The binder covers a patch on a glutaredoxin family protein from a Spirochaetota bacterium, where a β-strand lies between helices and their adjoining loops. The strand offers backbone groups for hydrogen bonding, with both hydrophobic and polar side chains around them. The binder is a nanobody (VHH). All structures and binding outcomes here are computed predictions, and none comes from an experiment.

Target sequence: MIENITFTYRDGSHDAGNVTVYALSTCGHCKRALNFLDSNSVKYRFVYVDLLPSEEKNKLKDYLVQKSNMYVAFPFLVIDDNTFFTGFIEEEWRRMLKLEK

Starting nanobody: QVQLQESGGGLEQAGDSLRLSCAASGLTSDDTRDGWFRQAPGKEREFVAYIRLSDGSTYYTNSVKGRFTISRDNAKNTVYLQMNSLKPEDTAVYYCARLIIIRYPGGGLAERYWGQGTQVTVSS

Structure prediction before any mutation:
Amino acid sequence: MIENITFTYRDGSHDAGNVTVYALSTCGHCKRALNFLDSNSVKYRFVYVDLLPSEEKNKLKDYLVQKSNMYVAFPFLVIDDNTFFTGFIEEEWRRMLKLEK
Amino acid sequence: QVQLQESGGGLEQAGDSLRLSCAASGLTSDDTRDGWFRQAPGKEREFVAYIRLSDGSTYYTNSVKGRFTISRDNAKNTVYLQMNSLKPEDTAVYYCARLIIIRYPGGGLAERYWGQGTQVTVSS
């Protein structure tokens, strides 16, 4: 199911693993999170979940809840299918992405 | 800071039973879940069962319900998977896993840790 989602890929010199951001196109926190990643040259991919068809959106949310055992709110960060973080807190994202302070 | 060590894998015949153990130590949180995943050759790692450390509640994937039982010995910090009525499709590498969930105002973190895996082979 997630394999059928078309992600937007952003290249970057900082490789923190398989970094994926689930976002909403109209969400301010999501814009700040993506801007933060771009500003730190992080290699990542993302998708605007609100721009997906409703059935795909619901299946994706269920998938993310199943994987992380957390409710899904945006932005939602996944690293290597092992680290899951809900919301944008710059200090926490910096730590998880192994970025210098 | 999380250490997970599986044991108890082996070769069994269909219909037999086998018990896996996982010595699980290190970091926990108020919402920590220990459990088992498995990976058959050529397939993605799939969820099998977990037990919530806080209250002992359990959850199983549909294909093992009624055959597998997860349990925990708090004194030994060991999680068990009792596998009864084994089938050839249960053949896989079984991984112990810990999921640590920490909630923040405005967000949340979940991190999963893996053991090294133990092979279970079930022949017909």

Residues are numbered sequentially along each chain, not by an antibody scheme. In the starting model, the nanobody's CDR3 loop runs alongside the strand, pairing the backbones of Gly108, Ala110 and Arg112 with those of target Thr86, Phe84 and Asn82. Each trial edits the running best, which at first is this starting design.

## Trial 1: G108T

Gly108 in CDR3 makes a backbone hydrogen bond with target Thr86. With threonine here, the nanobody is predicted to bind more tightly, and the edit is kept. Thr108 preserves the pairing, adds a bond from its backbone to Thr86 and rests against target Met70, although binder Ile101 loses contact with target Asn69. Threonine's β-branched side chain favors an extended backbone, which probably suits this strand-like stretch.

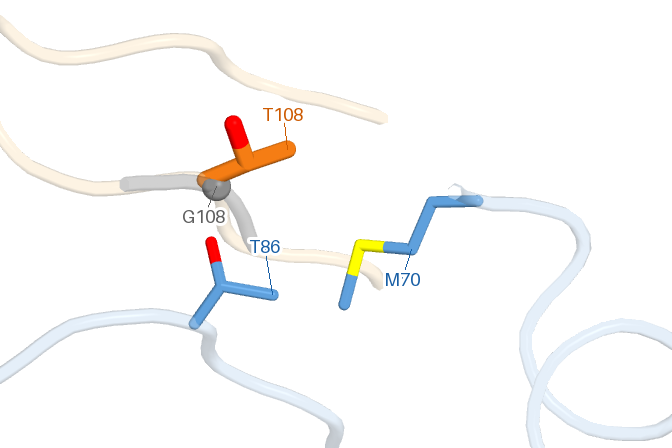
G108T near target Met70 and Thr86, with the old side chain in gray, the new one in orange and target residues in blue. Throughout, dashed lines are the polar contacts of just the one model drawn; the text follows the consensus of the predictions, so the two can differ.

## Trial 2: R112N

Arg112 in CDR3 pairs with the backbone of target Asn82 and hydrogen-bonds to the backbone of target Lys67. Predicted affinity falls sharply with asparagine, so arginine stays. The variant cannot be placed reliably on the target. Asparagine is probably too short to reach from the strand to the helix carrying Lys67.

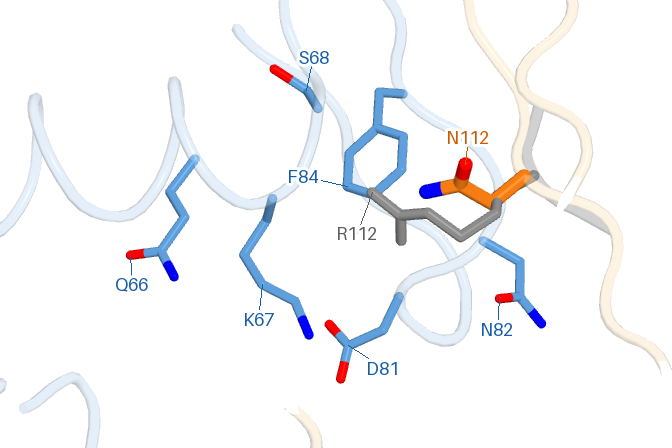
R112N laid onto the earlier design's pose, with target Gln66, Lys67, Ser68, Asp81, Asn82 and Phe84.

## Trial 3: Y104L

Tyr104 in CDR3 lies against target Phe85 and Glu92. Leucine raises predicted affinity and joins the running best. It keeps these contacts and adds target Ile89, suggesting that a compact aliphatic group fits this largely hydrophobic spot better than a phenol ring. Elsewhere, binder Glu44 gains a hydrogen bond to target Tyr63, while binder Phe47 and Leu99 settle against target Asn69 and Phe84, respectively.

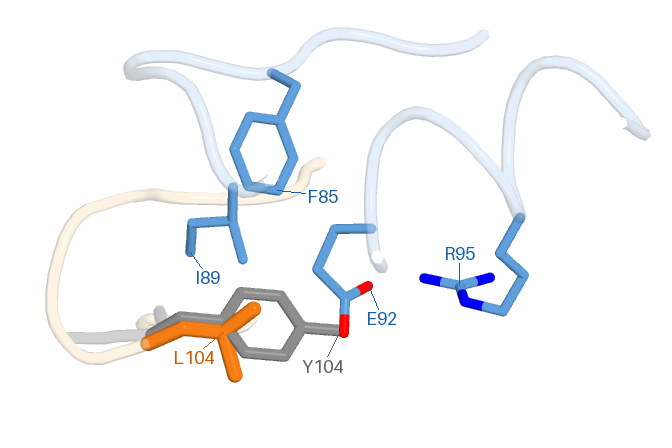
Y104L beside target Phe85, Ile89, Glu92 and Arg95.

## Trial 4: L109V

Leu109 in CDR3 contacts target Phe85 and Met96. The valine variant is predicted to bind far more weakly and is discarded. Its binding geometry is uncertain, but valine is a carbon shorter and may fail to reach the hydrophobic surface between strand and helix.

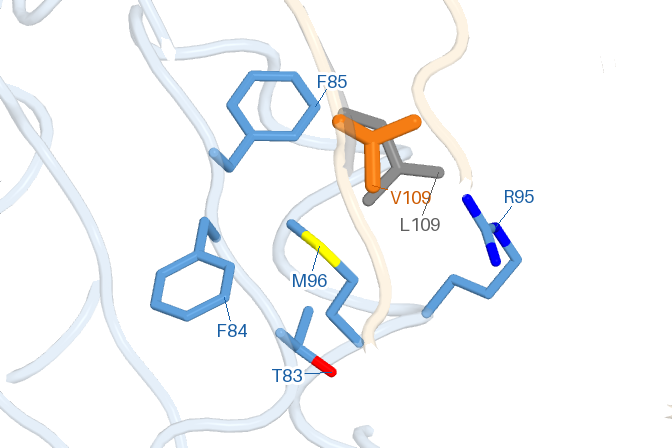
L109V with target Thr83, Phe84, Phe85, Arg95 and Met96.

## Trial 5: E111Q

Glu111 in CDR3 touches target Thr83 and hydrogen-bonds to it. Glutamine leaves predicted affinity essentially unchanged, so the running best retains glutamate. The amide keeps the Thr83 contacts and adds a hydrogen bond to the backbone of target Asn82. However, binder Phe47 leaves target Gln66 and Asn69, and binder Leu99 leaves target Phe84, which may cancel the local gain.

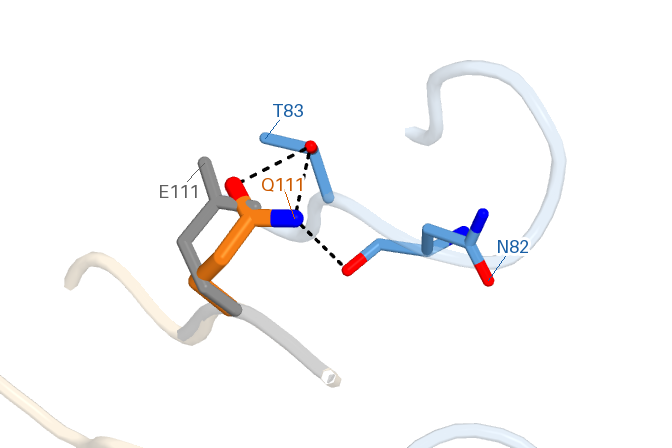
E111Q next to target Asn82 and Thr83.

## Trial 6: L104N

Binder Leu104 sits among target Phe85, Ile89 and Glu92. Replacing it with asparagine causes a large fall in predicted affinity, and leucine remains. No dependable model of the complex emerges. The two side chains are similar in size, so the likely problem is a polar amide facing nonpolar groups.

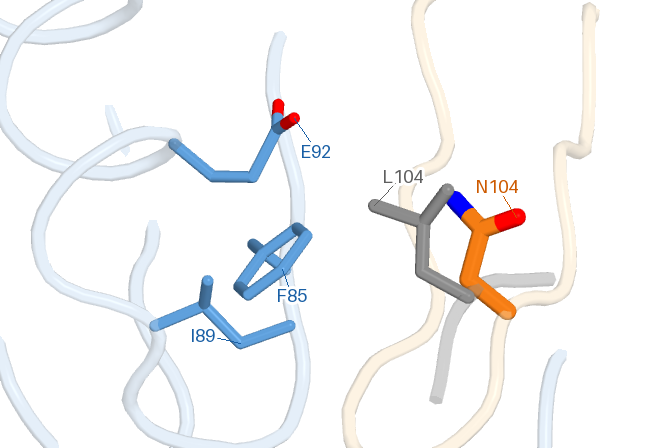
L104N among target Phe85, Ile89 and Glu92.

## Trial 7: A110Y

Ala110 in CDR3 pairs with the backbone of target Phe84 and nestles against that residue and target Met70. With tyrosine, predicted binding is much weaker, and the edit is dropped. The new contacts are uncertain. A large ring probably cannot fit where the methyl group sits without prying the paired backbones apart.

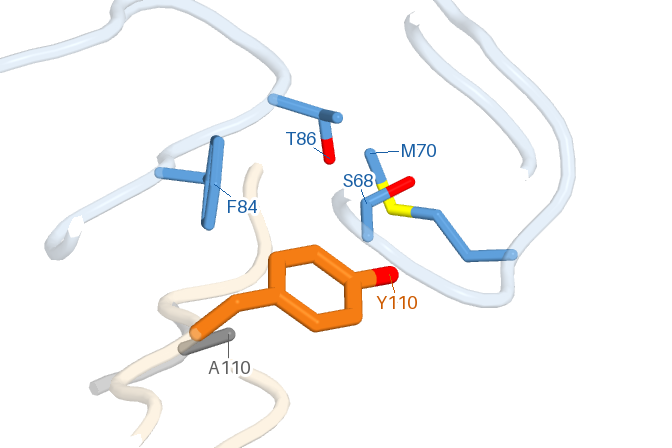
A110Y with target Ser68, Met70, Phe84 and Thr86.

## Trial 8: Y50M

Tyr50 in CDR2 leans on target Asn69. Predicted affinity falls with methionine, so tyrosine is retained. Met50 only grazes Asn69, and packing is also lost between binder Leu99 and target Phe84, and between binder Arg112 and target Asn82. A flat, rigid ring may support Asn69 better than a flexible chain does.

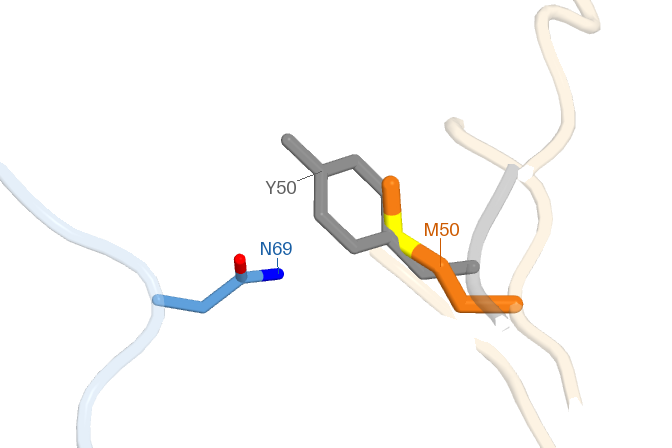
Y50M beside target Asn69.

## Trial 9: G106S

Gly106 in CDR3 lightly brushes target Thr86, Gly87, Phe88 and Ile89. Serine lowers predicted affinity steeply and is not adopted. The variant has no well-defined position on the target, and glycine's faint contacts do not explain the loss. The loop may need backbone angles that glycine adopts more easily than other residues.

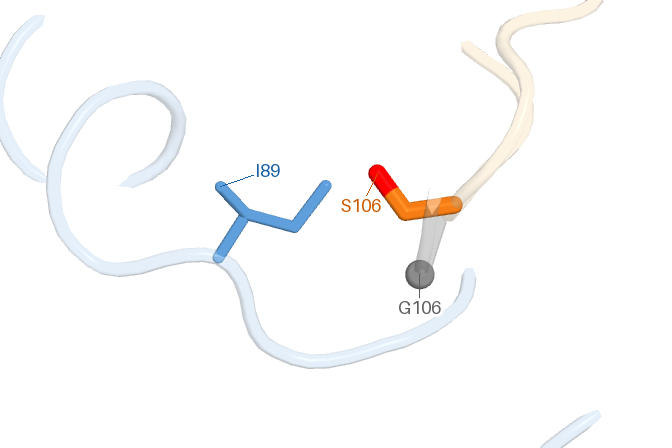
G106S near target Ile89.

## Trial 10: R112S

In the running best, binder Arg112 hydrogen-bonds to target Asn69 and the Lys67 backbone, and both pairs with and rests against target Asn82. The serine variant is predicted to bind much more weakly and is set aside. Its placement is unreliable. Serine can form hydrogen bonds, but like asparagine it lacks arginine's length and positive charge, either of which could matter.

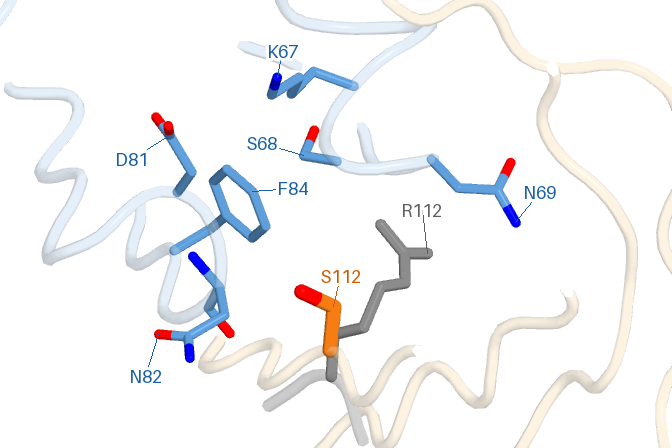
R112S with target Lys67, Ser68, Asn69, Asp81, Asn82 and Phe84.

## Trial 11: G106R

Arginine replaces binder Gly106, which skims the target from Thr86 to Ile89. Predicted affinity falls, leaving the running best unchanged. Arg106 does make contact with target Ile89, but that gain apparently does not repay the cost of giving up glycine's backbone freedom.

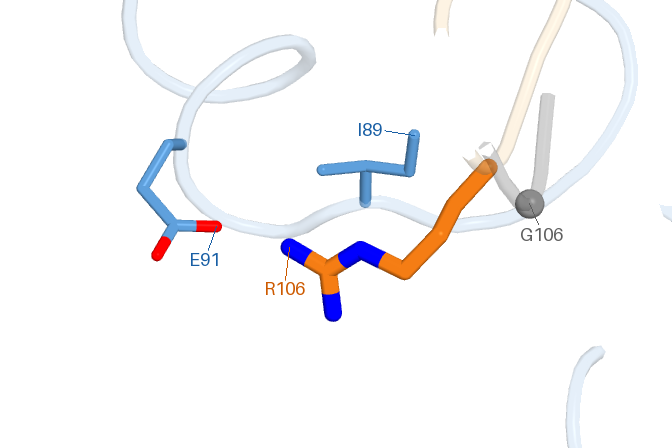
G106R near target Ile89 and Glu91.

## Trial 12: L104V

Binder Leu104, in contact with target Phe85, Ile89 and Glu92, is shortened to valine. The nanobody is predicted to bind more weakly, so leucine stays. Val104 reaches only Phe85. Binder Glu44 also loses its bond to target Tyr63, and binder Leu99 and Arg112 lose their packing against target Phe84 and Asn82. This position seems to need reach as well as hydrophobicity.

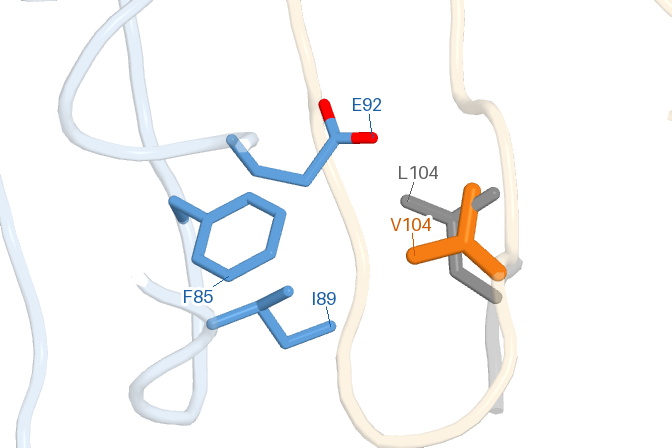
L104V with target Phe85, Ile89 and Glu92.

## Trial 13: L109F

Binder Leu109 lies across target Phe85 and Met96. Predicted affinity rises with phenylalanine, and this variant becomes the running best. The ring keeps those partners and extends to target Thr83, although binder Arg112 no longer packs against target Asn82. Together with the valine result, this suggests a surface that rewards fuller hydrophobic coverage.

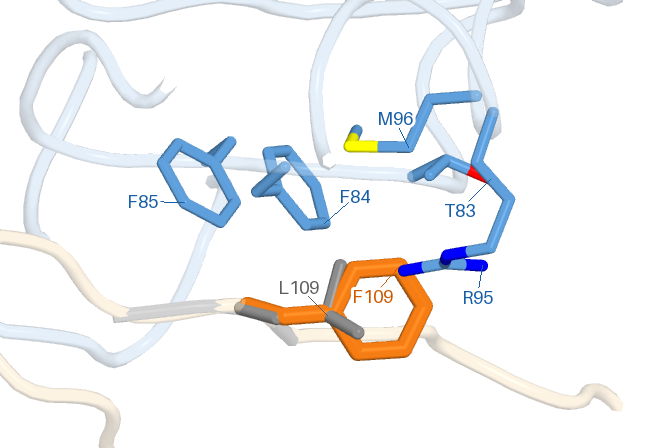
L109F beside target Thr83, Phe84, Phe85, Arg95 and Met96.

## Trial 14: E111Q

With Phe109 now in the binder, Glu111 makes only glancing contact with target Asn82 and Thr83. The glutamine variant is predicted to bind more tightly and is carried forward. Gln111 hydrogen-bonds to the Asn82 backbone and to Thr83, against which it also packs, and binder Arg112 regains its packing with Asn82. Unlike glutamate, glutamine can donate a hydrogen bond to a backbone carbonyl. The same edit made no clear difference in trial 5, perhaps because glutamate was already engaged there and other contacts were lost.

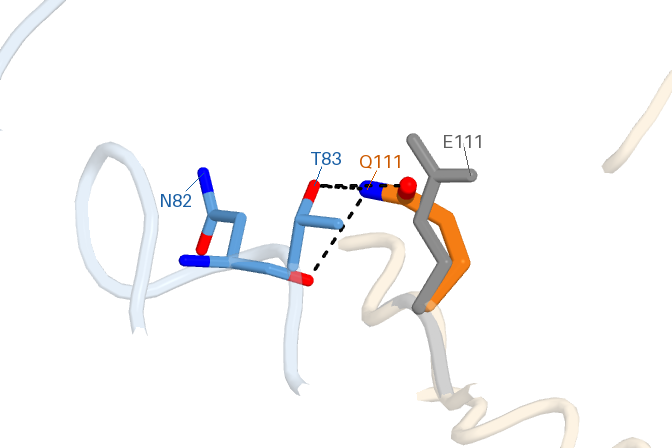
E111Q alongside target Asn82 and Thr83.

## Trial 15: Q111Y

Binder Gln111 holds target Thr83 and the Asn82 backbone through hydrogen bonds. Tyrosine brings a steep fall in predicted affinity and is rejected. Its ring touches both residues but forms neither bond. Binder Trp114 also loses its hydrogen bond to Asn82, and binder Phe109 its contact with Thr83. Packing alone appears unable to replace this polar network.

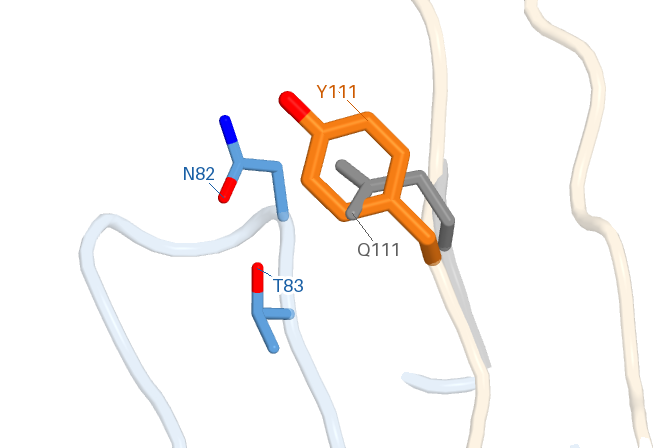
Q111Y next to target Asn82 and Thr83.

## Trial 16: G107I

Gly107 in CDR3 passes close to target Phe85, Thr86 and Ile89 with little contact. With isoleucine, the nanobody is predicted to bind far more weakly, so glycine remains. The bound arrangement is too uncertain to interpret. A bulky, β-branched residue may crowd the target or distort the loop as it approaches the strand.

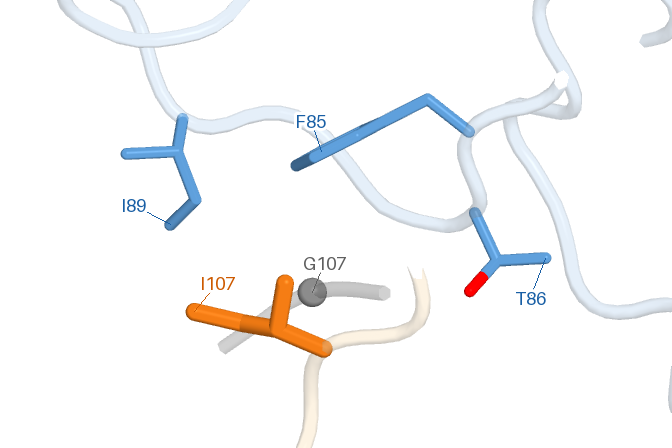
G107I near target Phe85, Thr86 and Ile89.

## Trial 17: G106H

Binder Gly106, still only just touching target Thr86 to Ile89, becomes histidine. Predicted binding weakens, and the edit is not kept. His106 meets target Ile89, as arginine did. Because the smaller serine fares worse than either, loss of glycine's flexibility is a more plausible common cause than bulk.

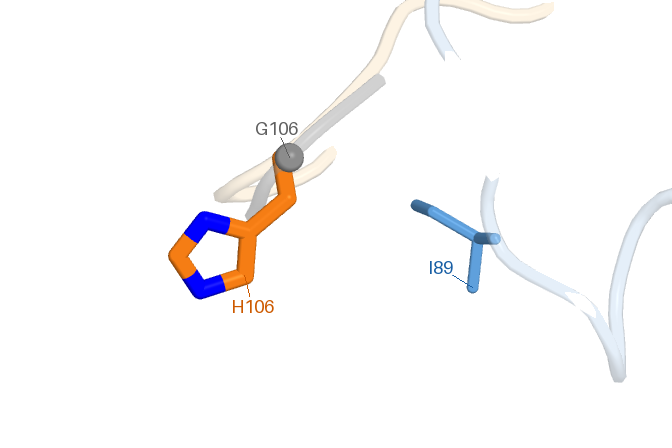
G106H beside target Ile89.

## Trial 18: R112N

Binder Arg112 now hydrogen-bonds to target Asn69 and the backbones of Lys67 and Ser68, while remaining paired with and packed against target Asn82. Asparagine again makes predicted affinity fall sharply, and arginine is kept. As before, no trustworthy complex results. The edits gained since trial 2 apparently cannot compensate for losing this bridge between strand and helix.

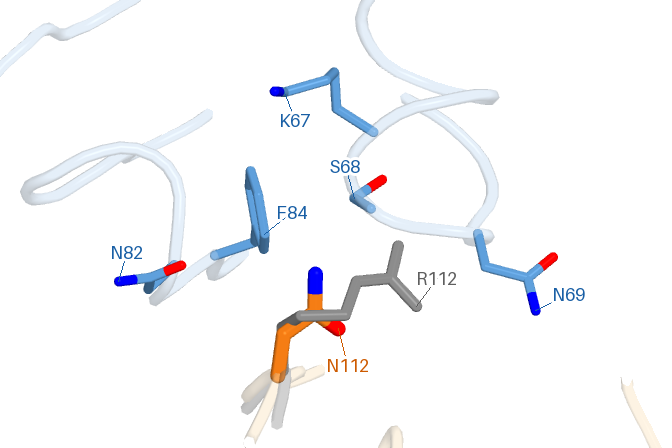
R112N with target Lys67, Ser68, Asn69, Asn82 and Phe84.

## What this target wants from a binder

The best design overall carries Y104L/G108T/L109F/E111Q. It is predicted to bind far more tightly than the starting nanobody, and its interface is modelled with confidence.

Final nanobody: QVQLQESGGGLEQAGDSLRLSCAASGLTSDDTRDGWFRQAPGKEREFVAYIRLSDGSTYYTNSVKGRFTISRDNAKNTVYLQMNSLKPEDTAVYYCARLIIIRLPGGTFAQRYWGQGTQVTVSS

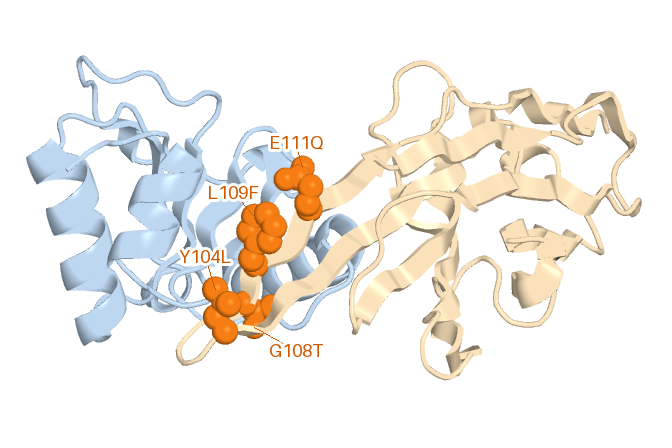
The whole final complex, with the target in pale blue, the binder in pale orange and side chains that differ from the start as orange spheres.

The predictions favor a CDR3 that pairs its backbone with the target strand at Thr86, Phe84 and Asn82, through binder positions 108, 110 and 112. Threonine at 108 and a small alanine at 110 suit the surface by target Met70. At 112, arginine's long, hydrogen-bonding side chain reaches target Lys67, Ser68 and Asn69.

Around target Phe85, the predictions favor hydrophobic side chains with enough reach: leucine at binder position 104, extending to target Ile89, and phenylalanine at 109, spanning target Thr83 and Met96. Once Phe109 is present, glutamine is preferred at 111, where it hydrogen-bonds to the strand. Outside CDR3, binder Tyr50 supports target Asn69. Framework residues Glu44, Phe47 and Trp114 also contact the target, though no trial tests them.

The predictions disfavor shortening binder Arg112, placing valine at 104 or 109 or asparagine at 104, introducing tyrosine at 110 or 111, and exchanging Tyr50 for methionine. They also favor leaving Gly106 and Gly107 alone, since every replacement tried lowers predicted affinity even though these glycines make little contact with the target.